# Fitting an antibody to a bacterial helix-turn-helix protein

The site on this bacterial helix-turn-helix protein mixed charged side chains with small nonpolar patches on its helices and loops. An antibody Fv covering it had to shield those patches from water without burying charges that lacked a partner. All the structures and binding effects described here came from computation rather than experiment.

Target sequence: MAEDIRKLFGKNLRKIRGAQKISQEELAFRCGLHRTYVSSVERGERNISLENIQKLAEALEVSMKDLIPEE

Starting antibody: VH: QVQLQETGGGLVQPGGSMKISCVTSGFTSKPKIMSWVRQSPGKGLEWVAEIRTQRGLITTYYAPSVKGRFTVSRDDSQNMVYLQMNNLRAEDTGIYYCAQNILPKTYFEYWGQGTTVTVSS VL: DIVLTQTPLTLPVSPGQRATISCRASQSLTKDDFIYLNWYQQKPGQPPKLLVHAASSLGSGVPARFSGSGSGTDFTLTIHPVEPEDFATYYCQQDGSSPITFGGGTKLEIK

In silico complex, binder last:
């Protein structure tokens, strides 16, 4: 569970990006981030900052709350 | 409060064309995703097409069975979504629903009452 | 395309009894521990209405007598006890792969 928060966020991000039908590359472009950063976040390899969560939420046109995983 | 209403159905000959419409109301912001789902006695429910607006860009997607024959479009100033159906076939007969999901939800939360399209053989 | 096979096609039951409707997917609907299977109810002359999303989550205003379960490829919708207003057709639907596909429906009939 403690190590899982980064993985849970990554899975939720992948779900929401998939629902939008956009690639990791397109999401990264919209955020001004590298595709490899987005890929590593989705794999749970990054402790993503609040500012980067905001960038992702804006690019996906959802709330930051939508990106925060439930337990 | 949220309402979707389809209009424009009717009888059409095989090979003919028809345009159906969906008017929306009661949303707090303009819908970003609108889909057409049809239902026939023989095939049940079948997703047909969708139109998305993301960051001002419009993207459309079609089921293989209608791709190249159907065109979905929208007019946000009138809260309308359209489905232009060309080269109609008997298997296109059915009730056509407009349906909507609100991201991040991907299931259809809102449905219209449907309009019937009959392609006589 | 993911094929959803519903059984039975017609399910006669009496009010007060349990109804169990099955949906089998041609591919797993579980991705990253999220399940992409929804259930809709449709009464004659009406559009479908969402009952269950994510296999087991009840839609807003859906009575607790409805429940969904399953993962992977095998899913069930259970109604217990069946009420007179529950006689309708039920559809499963997957939203995990494009294109979205529906099951063929199960008609719940009064016995």
């Amino acid at each position: 569970m403690a190590e899982d928060i980064r993985k849970l966020f990554g899975k939720n991000l992948r779900k929401i990006r998939g629902a939008q039908k956009i690639s990791q590359e397109e999401l990264a472009f919209r955020c001004g981030l590298h595709r490899t950063y987005v890929s590593s976040v989705e794999r749970g390899e990054r402790n993503i900052s609040l500012e980067n969560i905001q960038k992702l939420a804006e690019a996906l046109e959802v709330s930051m709350k939508d990106l925060i995983p439930e337990e | 409060q949220v309402q979707l209403q389809e209009t424009g159905g009717g009888l059409v000959q095989p090979g003919g064309s028809m345009k159906i419409s969906c008017v929306t109301s009661g949303f707090t912001s303009k819908p970003k995703i609108m889909s057409w789902v049809r239902q026939s006695p023989g095939k049940g429910l079948e997703w047909v097409a969708e139109i998305r607006t993301q960051r001002g860009l419009i993207t459309t997607y079609y089921a293989p069975s209608v791709k190249g024959r159907f065109t979905v479009s929208r007019d946000d100033s009138q809260n309308m979504v359209y489905l232009q159906m060309n080269n109609l076939r008997a298997e296109d007969t059915g009730i056509y629903y407009c349906a909507q999901n609100i991201l991040p939800k991907t299931y259809f939360e809102y449905w219209g009452q449907g309009t019937t399209v009959t392609v006589s053989s | 395309d993911i094929v959803l096979t519903q059984t039975p096609l017609t399910l006669p039951v009496s009010p007060g009894q349990r109804a169990t409707i099955s949906c089998r997917a041609s591919q797993s609907l579980t991705k990253d521990d999220f399940i992409y299977l929804n259930w809709y109810q449709q009464k004659p002359g009406q559009p479908p209405k969402l009952l269950v999303h994510a296999a087991s989550s009840l839609g807003s205003g859906v009575p607790a007598r409805f429940s969904g379960s399953g993962s992977g490829t095998d899913f069930t919708l259970t109604i217990h006890p069946v009420e007179p207003e529950d006689f309708a057709t039920y559809y499963c639907q997957q939203d995990g792969s494009s294109p979205i596909t529906f099951g063929g429906g199960t008609k719940l009939e009064i016995k």

Residues were numbered sequentially along each chain. In the starting model, heavy-chain Glu50 formed a salt bridge with target Lys21, heavy-chain loop CDR-H3 lay against target Ile16, Ala19 and Gln20, and light-chain loop CDR-L1 met target Lys11, Arg14 and Lys15. Each trial edited the parent sequence, meaning the best design up to that point, and was compared with it.

Trial 1. Changing heavy-chain glutamate 50 to aspartate, heavy-chain arginine 55 to serine and light-chain tyrosine 36 to phenylalanine gave a far poorer predicted binder. The glutamate had paired with target Lys21, the arginine had rested on target Arg30 and Glu61, and the tyrosine on target Lys15. The variant could not be placed reliably, so its contacts were unknown. The shorter aspartate may have fallen short of the lysine.

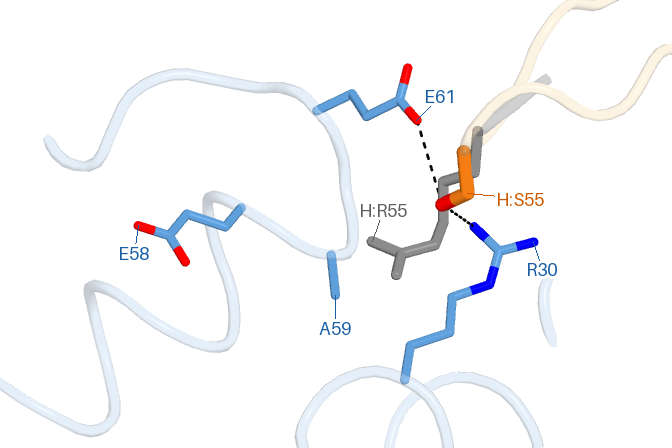
Heavy-chain arginine 55 to serine, with the old side chain gray, the new one orange, and target Arg30, Glu58, Ala59 and Glu61 blue. Only one of the repeated predictions is pictured each time, with dashes for its possible hydrogen bonds; only those that persist from model to model count as bonds in the text.

Trial 2. Two light-chain edits, aspartate 33 to glycine and glycine 59 to glutamate, were expected to enhance affinity and were carried forward. The first gave up a salt bridge to target Lys11, and neither new residue touched the target consistently. The contacts therefore did not explain the gain, though glycine's flexible backbone may have let the loop settle more comfortably.

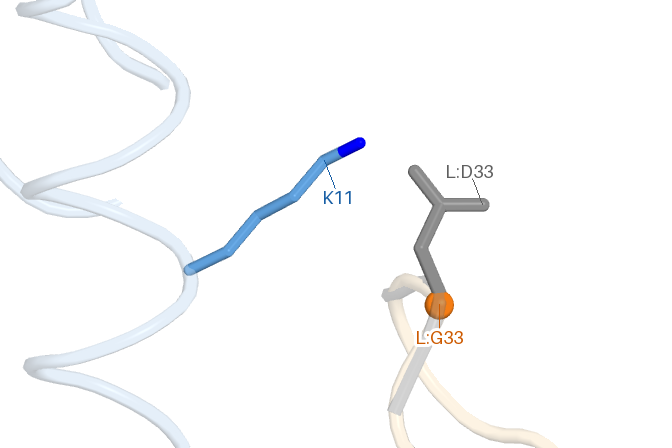
Light-chain aspartate 33 to glycine, shown with target Lys11.

Trial 3. With heavy-chain glutamine 54 to histidine and light-chain phenylalanine 34 to tyrosine, the modelled interaction got much weaker. The glutamine had hydrogen-bonded to target Gln20, while the phenylalanine had lain across target Lys11, Asn12 and Lys15. No dependable complex emerged to show which edit mattered.

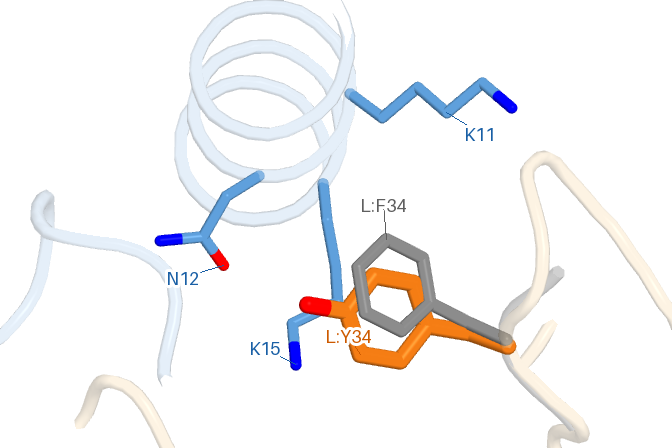
Light-chain phenylalanine 34 to tyrosine, overlaid on the parent complex beside target Lys11, Asn12 and Lys15.

Trial 4. Pairing heavy-chain threonine 106 to serine with light-chain phenylalanine 34 to tyrosine was expected to reduce affinity sharply. Serine lacked a methyl group that may have served the threonine's contact with target Ala19, but the new geometry was uncertain. The tyrosine, shared with trial 3, had not been tested alone.

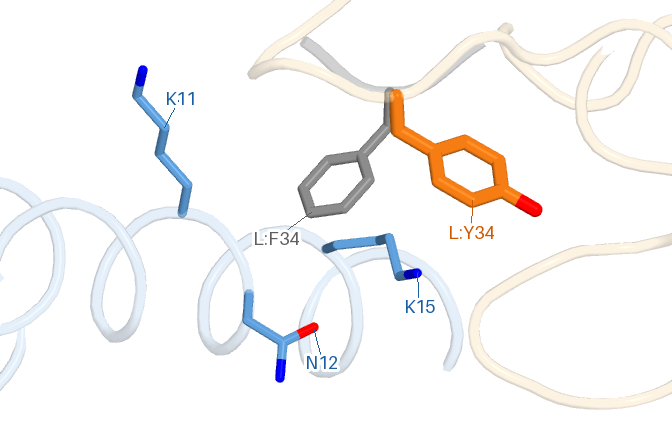
Light-chain phenylalanine 34 to tyrosine, superimposed on the parent complex with target Lys11, Asn12 and Lys15.

Trial 5. Heavy-chain lysine 32 to leucine, heavy-chain glutamine 54 to histidine and light-chain serine 57 to aspartate made a much poorer predicted binder. The lysine had only grazed target Glu61, and the serine had no lasting contact. Losing the glutamine's hydrogen bond to target Gln20 was one possible cause, although the variant had no clear placement to confirm it.

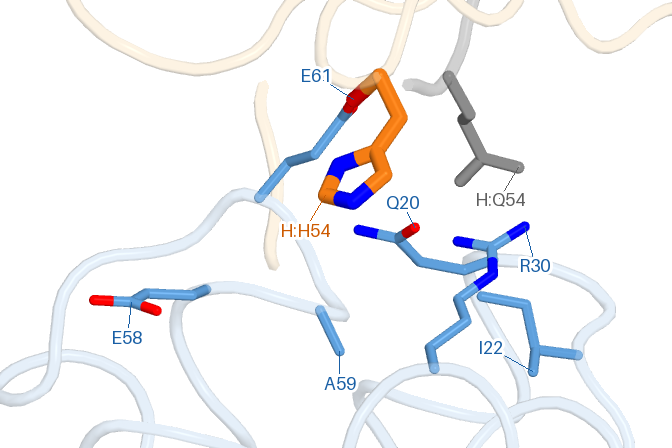
Heavy-chain glutamine 54 to histidine, near target Gln20, Arg30 and Glu61.

Trial 6. The heavy-chain edits threonine 53 to tyrosine and proline 104 to tryptophan greatly weakened the modelled interaction. The threonine had made no regular contact, whereas the proline had sat against target Ile16. The new contacts were unresolved. Proline is compact and restrains the backbone, so tryptophan may have both crowded the patch and loosened the loop.

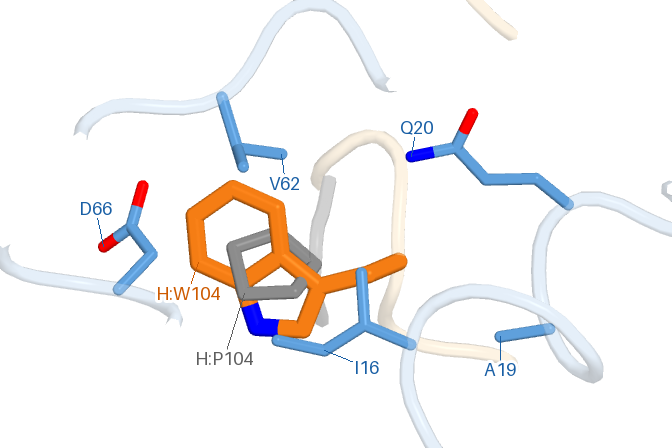
Heavy-chain proline 104 to tryptophan, among target Ile16, Gln20, Val62 and Asp66.

Trial 7. Heavy-chain lysine 32 to leucine, heavy-chain phenylalanine 108 to methionine and light-chain phenylalanine 34 to tyrosine produced a far better predicted binder, which became the parent sequence. The antibody shifted on the target. The leucine settled against target Gln20 and the tyrosine against target Lys15 and Gly18, while the methionine, like its predecessor, had no stable contact. Heavy-chain Gln54 moved a hydrogen bond from target Gln20 to Arg30, heavy-chain Pro104 reached target Val62, and heavy-chain Ile33 took over from heavy-chain Tyr61 against target Lys21. Heavy-chain Arg52 lost its bond to the backbone of target Ala19. Since the leucine and tyrosine had each appeared in rejected variants, the benefit probably depended on the combination.

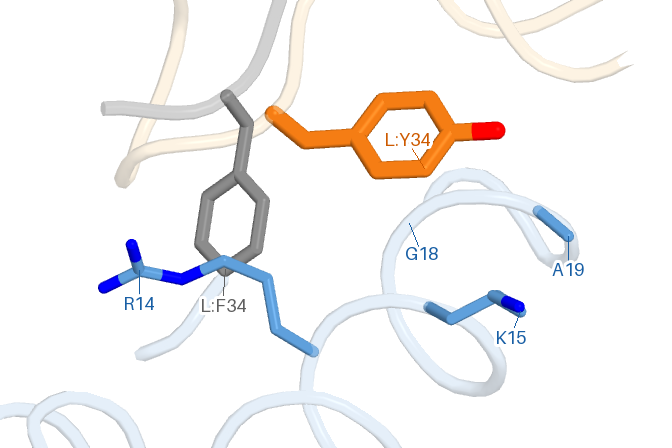
Light-chain phenylalanine 34 to tyrosine, with the earlier antibody overlaid on the new complex near target Arg14, Lys15, Gly18 and Ala19.

Trial 8. Changing heavy-chain arginine 52 to lysine, light-chain glycine 33 to lysine and light-chain aspartate 95 to glutamate was expected to reduce affinity greatly. The arginine and aspartate had both touched target Lys21, and their replacements kept the charges but altered the shapes. The glycine had skimmed target Arg14, which might repel a lysine. Without a trustworthy model of the variant, either explanation remained possible.

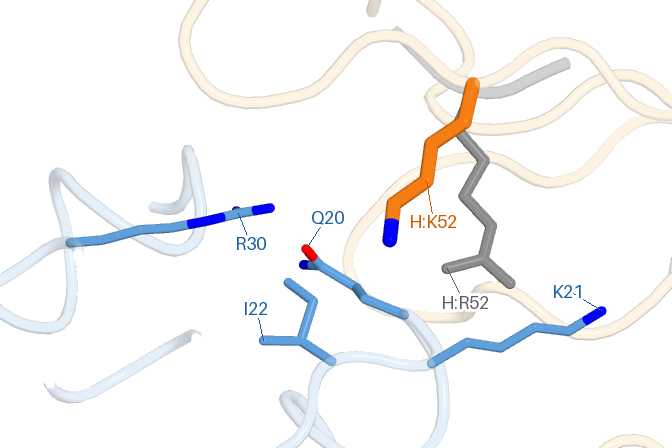
Heavy-chain arginine 52 to lysine, overlaid on the parent complex near target Gln20, Lys21, Ile22 and Arg30.

Trial 9. After heavy-chain arginine 52 to phenylalanine and light-chain tyrosine 36 to arginine, the modelled interaction got far weaker. Both old residues had flanked target Lys21, and the tyrosine had also covered target Gly18. The variant found no settled position, perhaps because it removed one positive charge near that lysine only to introduce another.

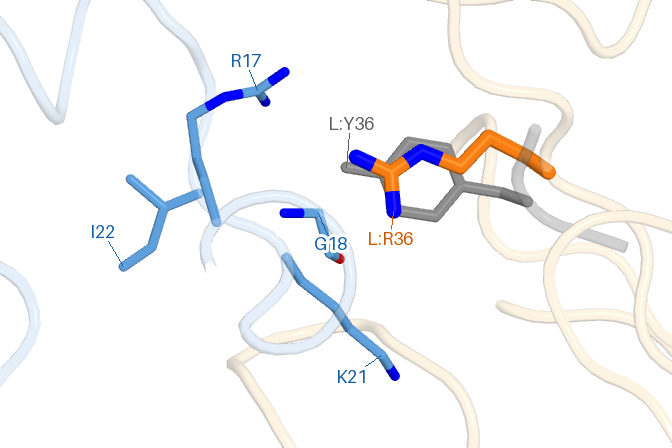
Light-chain tyrosine 36 to arginine, overlaid on the parent complex beside target Arg17, Gly18, Lys21 and Ile22.

Trial 10. The heavy-chain edits arginine 52 to glutamine and lysine 105 to glutamate yielded a much poorer predicted binder. Its contacts could not be assigned, but the lysine had lain against target Asp66, which would probably repel glutamate. Every variant lacking heavy-chain Arg52 had fared badly, suggesting that its packing outweighed repulsion from target Lys21, although it was never edited alone.

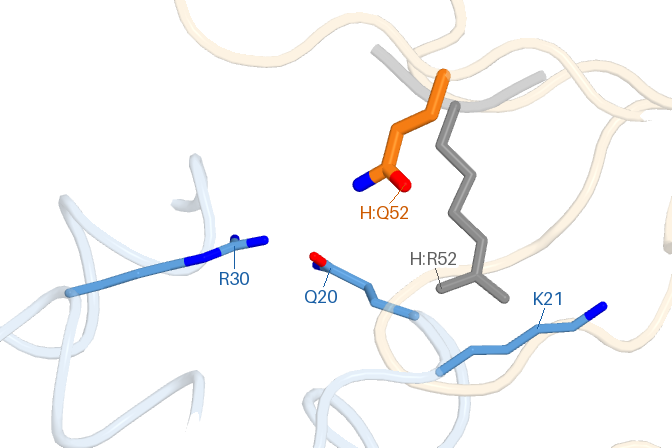
Heavy-chain arginine 52 to glutamine, superimposed on the parent complex with target Gln20, Lys21 and Arg30.

Trial 11. With heavy-chain proline 104 to serine and heavy-chain lysine 105 to isoleucine, predicted affinity fell steeply. The proline had touched target Val62, and both residues had met target Asp66. The new arrangement was unclear, but losing a rigid nonpolar ring and a positive charge beside an acid could both have been costly.

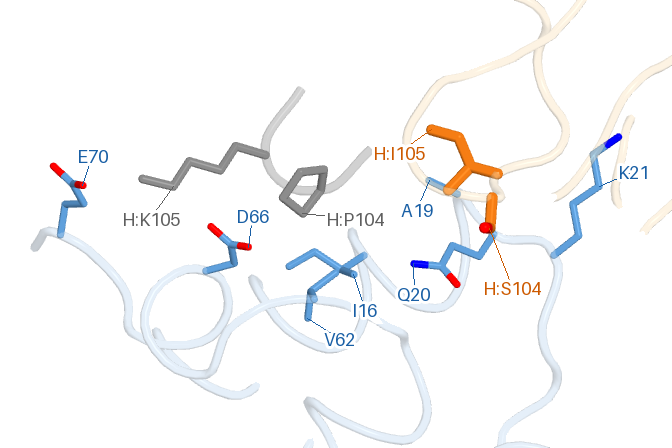
Heavy-chain proline 104 to serine and lysine 105 to isoleucine, overlaid on the parent complex near target Ile16, Val62 and Asp66.

Trial 12. Light-chain tyrosine 34 to tryptophan and light-chain tyrosine 36 to isoleucine left the modelled interaction much weaker. The tyrosines had converged on target Gly18, the first also touching target Lys15 and the second target Lys21. Glycine leaves a helix backbone open to flat rings, and a larger ring or a branched chain may have fitted less well. No reliable structure was available to check this.

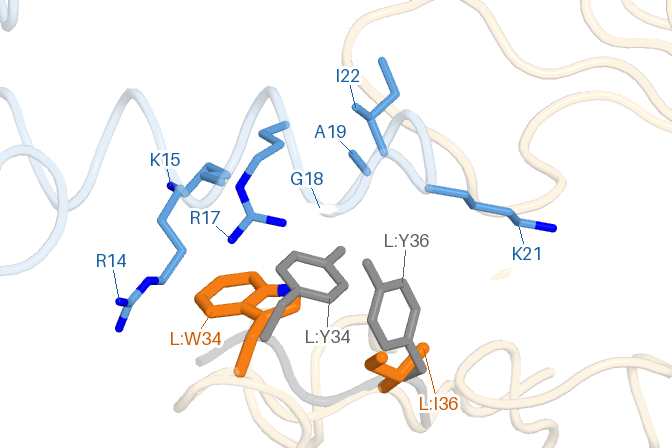
Light-chain tyrosine 34 to tryptophan and tyrosine 36 to isoleucine, overlaid on the parent complex around target Lys15, Gly18 and Lys21.

Trial 13. Heavy-chain glutamine 54 to isoleucine, light-chain glycine 33 to aspartate and light-chain aspartate 95 to serine were expected to reduce affinity severely. The glutamine had hydrogen-bonded to target Arg30 and the backbone of target Gln20, which an isoleucine side chain cannot do. The serine also removed an acid from beside target Lys21. Either loss might have explained why the variant lacked a well-defined placement.

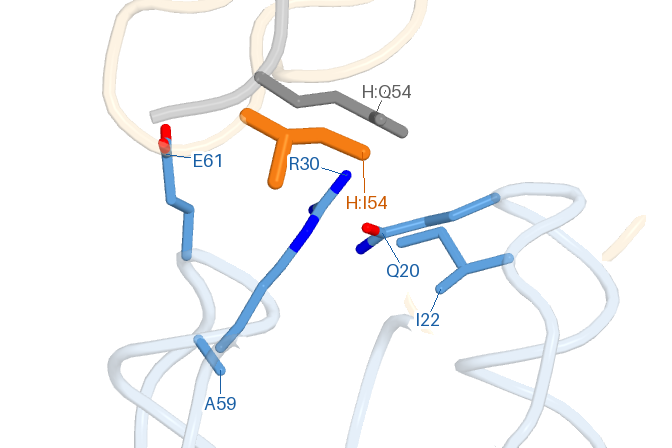
Heavy-chain glutamine 54 to isoleucine, near target Gln20, Arg30 and Glu61.

Trial 14. With heavy-chain glutamine 54 to histidine, light-chain serine 57 to aspartate and light-chain serine 98 to threonine, the modelled interaction got stronger, and all three were kept. Histidine, which can both donate and accept hydrogen bonds, bonded to target Arg30 and Glu61 and lay against target Ala59, giving up the glutamine's backbone bond. The aspartate formed a new salt bridge with target Lys15, while the threonine had no persistent contact. Heavy-chain Arg55 drew away from the like-charged target Arg30, and heavy-chain Leu32 met target Glu61. The same histidine and aspartate had been rejected in trial 5, so their value may have depended on the intervening shift in position.

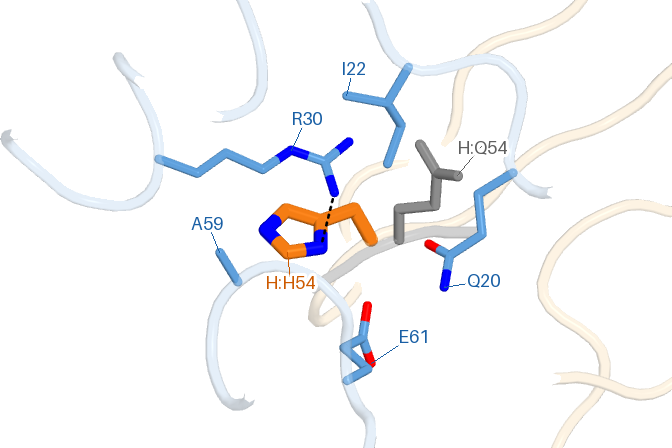
Heavy-chain glutamine 54 to histidine, among target Gln20, Arg30, Ala59 and Glu61.

Trial 15. Heavy-chain asparagine 101 to glycine, heavy-chain tyrosine 107 to leucine and light-chain threonine 30 to valine gave a better predicted binder and entered the parent sequence. The leucine kept the tyrosine's contact with target Ala19, the glycine lost the asparagine's faint one, and the valine had no regular partner. Heavy-chain Lys105 and light-chain Tyr34 closed onto that alanine as heavy-chain Leu103 left it, and the backbone of heavy-chain Pro104 gained a hydrogen bond to target Gln20. Smaller side chains may have allowed CDR-H3 to reseat itself.

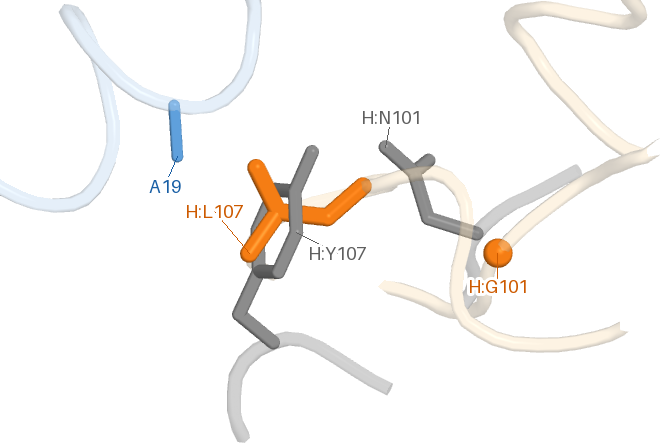
Heavy-chain tyrosine 107 to leucine and asparagine 101 to glycine, with the earlier antibody overlaid on the new complex at target Ala19.

Trial 16. Changing heavy-chain arginine 55 to threonine, heavy-chain threonine 106 to asparagine and light-chain aspartate 32 to serine was expected to reduce affinity greatly. The new threonine kept the backbone hydrogen bond to target Glu61, the asparagine still brushed target Ala19, and heavy-chain Leu32 regained target Gln20. The serine retained some contact with target Arg17 and Gln24, but lost the salt bridge to target Arg35 and hydrogen bonds to target Arg14 and the Gln24 backbone. Those losses were the likeliest cause.

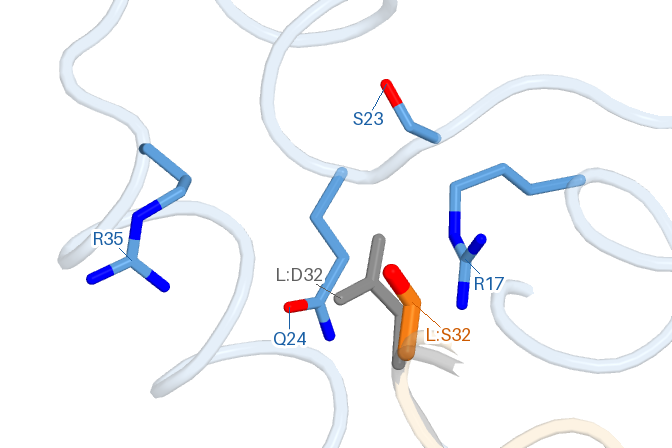
Light-chain aspartate 32 to serine, beside target Arg17, Ser23, Gln24 and Arg35.

Trial 17. Three heavy-chain edits, leucine 32 to aspartate, proline 104 to tyrosine and threonine 106 to lysine, made the modelled interaction far weaker. The leucine had rested on target Glu61, the proline had nestled among target Ile16, Val62 and Asp66, and the threonine had been marginal. The variant's geometry was uncertain, but repulsion between acids and crowding by the tyrosine were both plausible.

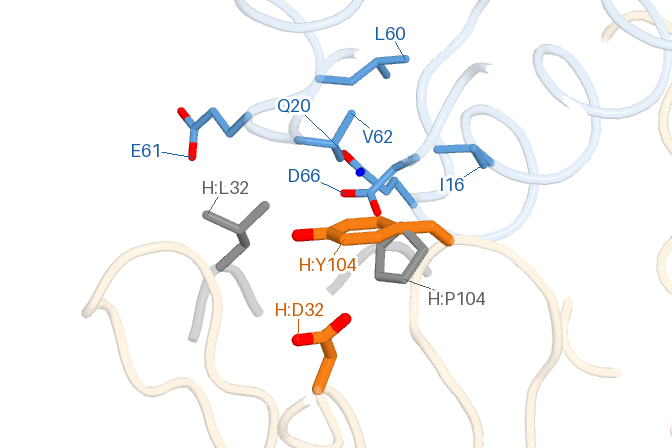
Heavy-chain proline 104 to tyrosine and leucine 32 to aspartate, with target Ile16, Glu61, Val62 and Asp66.

Trial 18. Heavy-chain proline 104 to phenylalanine, light-chain aspartate 32 to asparagine and light-chain tyrosine 34 to phenylalanine resulted in a far poorer predicted binder. These edits removed the compact proline, the charge paired with target Arg35, and the hydroxyl of a ring spanning target Arg14, Lys15, Gly18 and Ala19. No convincing complex formed in the model, and their effects could not be separated.

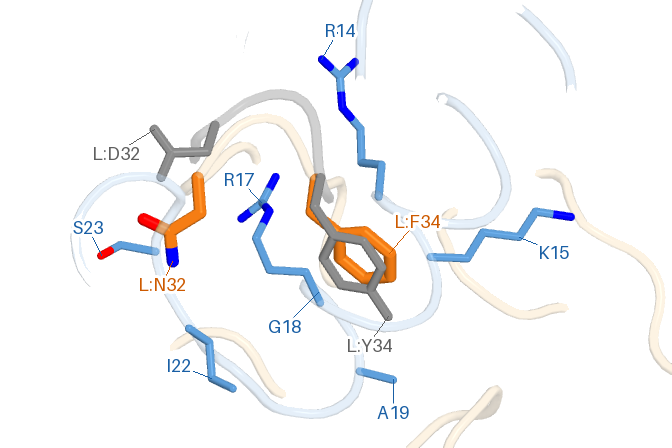
Light-chain aspartate 32 to asparagine and tyrosine 34 to phenylalanine, near target Arg14, Lys15, Arg17 and Gly18.

The best design overall came from trial 15 and also carried the edits of trials 2, 7 and 14. It was a far better predicted binder than the starting antibody, with a confidently modelled interface.

Final antibody: VH: QVQLQETGGGLVQPGGSMKISCVTSGFTSKPLIMSWVRQSPGKGLEWVAEIRTHRGLITTYYAPSVKGRFTVSRDDSQNMVYLQMNNLRAEDTGIYYCAQGILPKTLMEYWGQGTTVTVSS VL: DIVLTQTPLTLPVSPGQRATISCRASQSLVKDGYIYLNWYQQKPGQPPKLLVHAASDLESGVPARFSGSGSGTDFTLTIHPVEPEDFATYYCQQDGSTPITFGGGTKLEIK

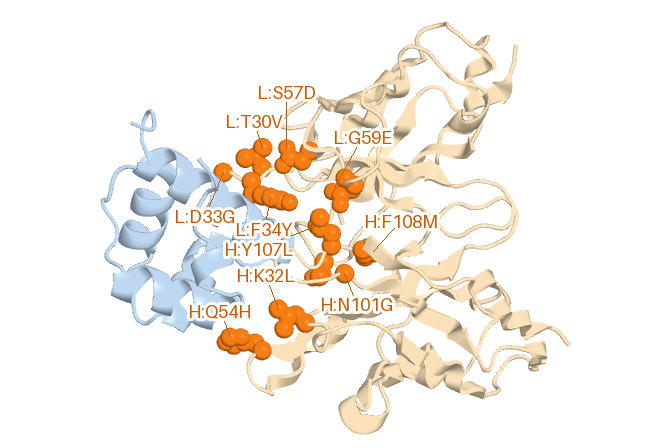
The whole final complex, with the target pale blue, the antibody pale orange and side chains that differ from the start as orange spheres.

The predictions favored acids facing the target's positive charges: heavy-chain Glu50 and light-chain Asp95 at target Lys21, light-chain Asp32 at target Arg35, and light-chain Asp57 at target Lys15. They also favored the flat rings of light-chain Tyr34 and Tyr36 over target Gly18, and the compact heavy-chain Pro104 against target Ile16 and Val62. In the final arrangement, heavy-chain His54 supplied hydrogen bonds to target Arg30 and Glu61, while heavy-chain Leu32 and Leu107 provided nonpolar packing against target Glu61 and Ala19, respectively.

The predictions disfavored variants that replaced heavy-chain Pro104 or Arg52, neutralized light-chain Asp32, or put acids beside target Glu61 or Asp66. Because every trial combined edits, these preferences remained inferences, and a side chain rejected in one setting was sometimes accepted in another.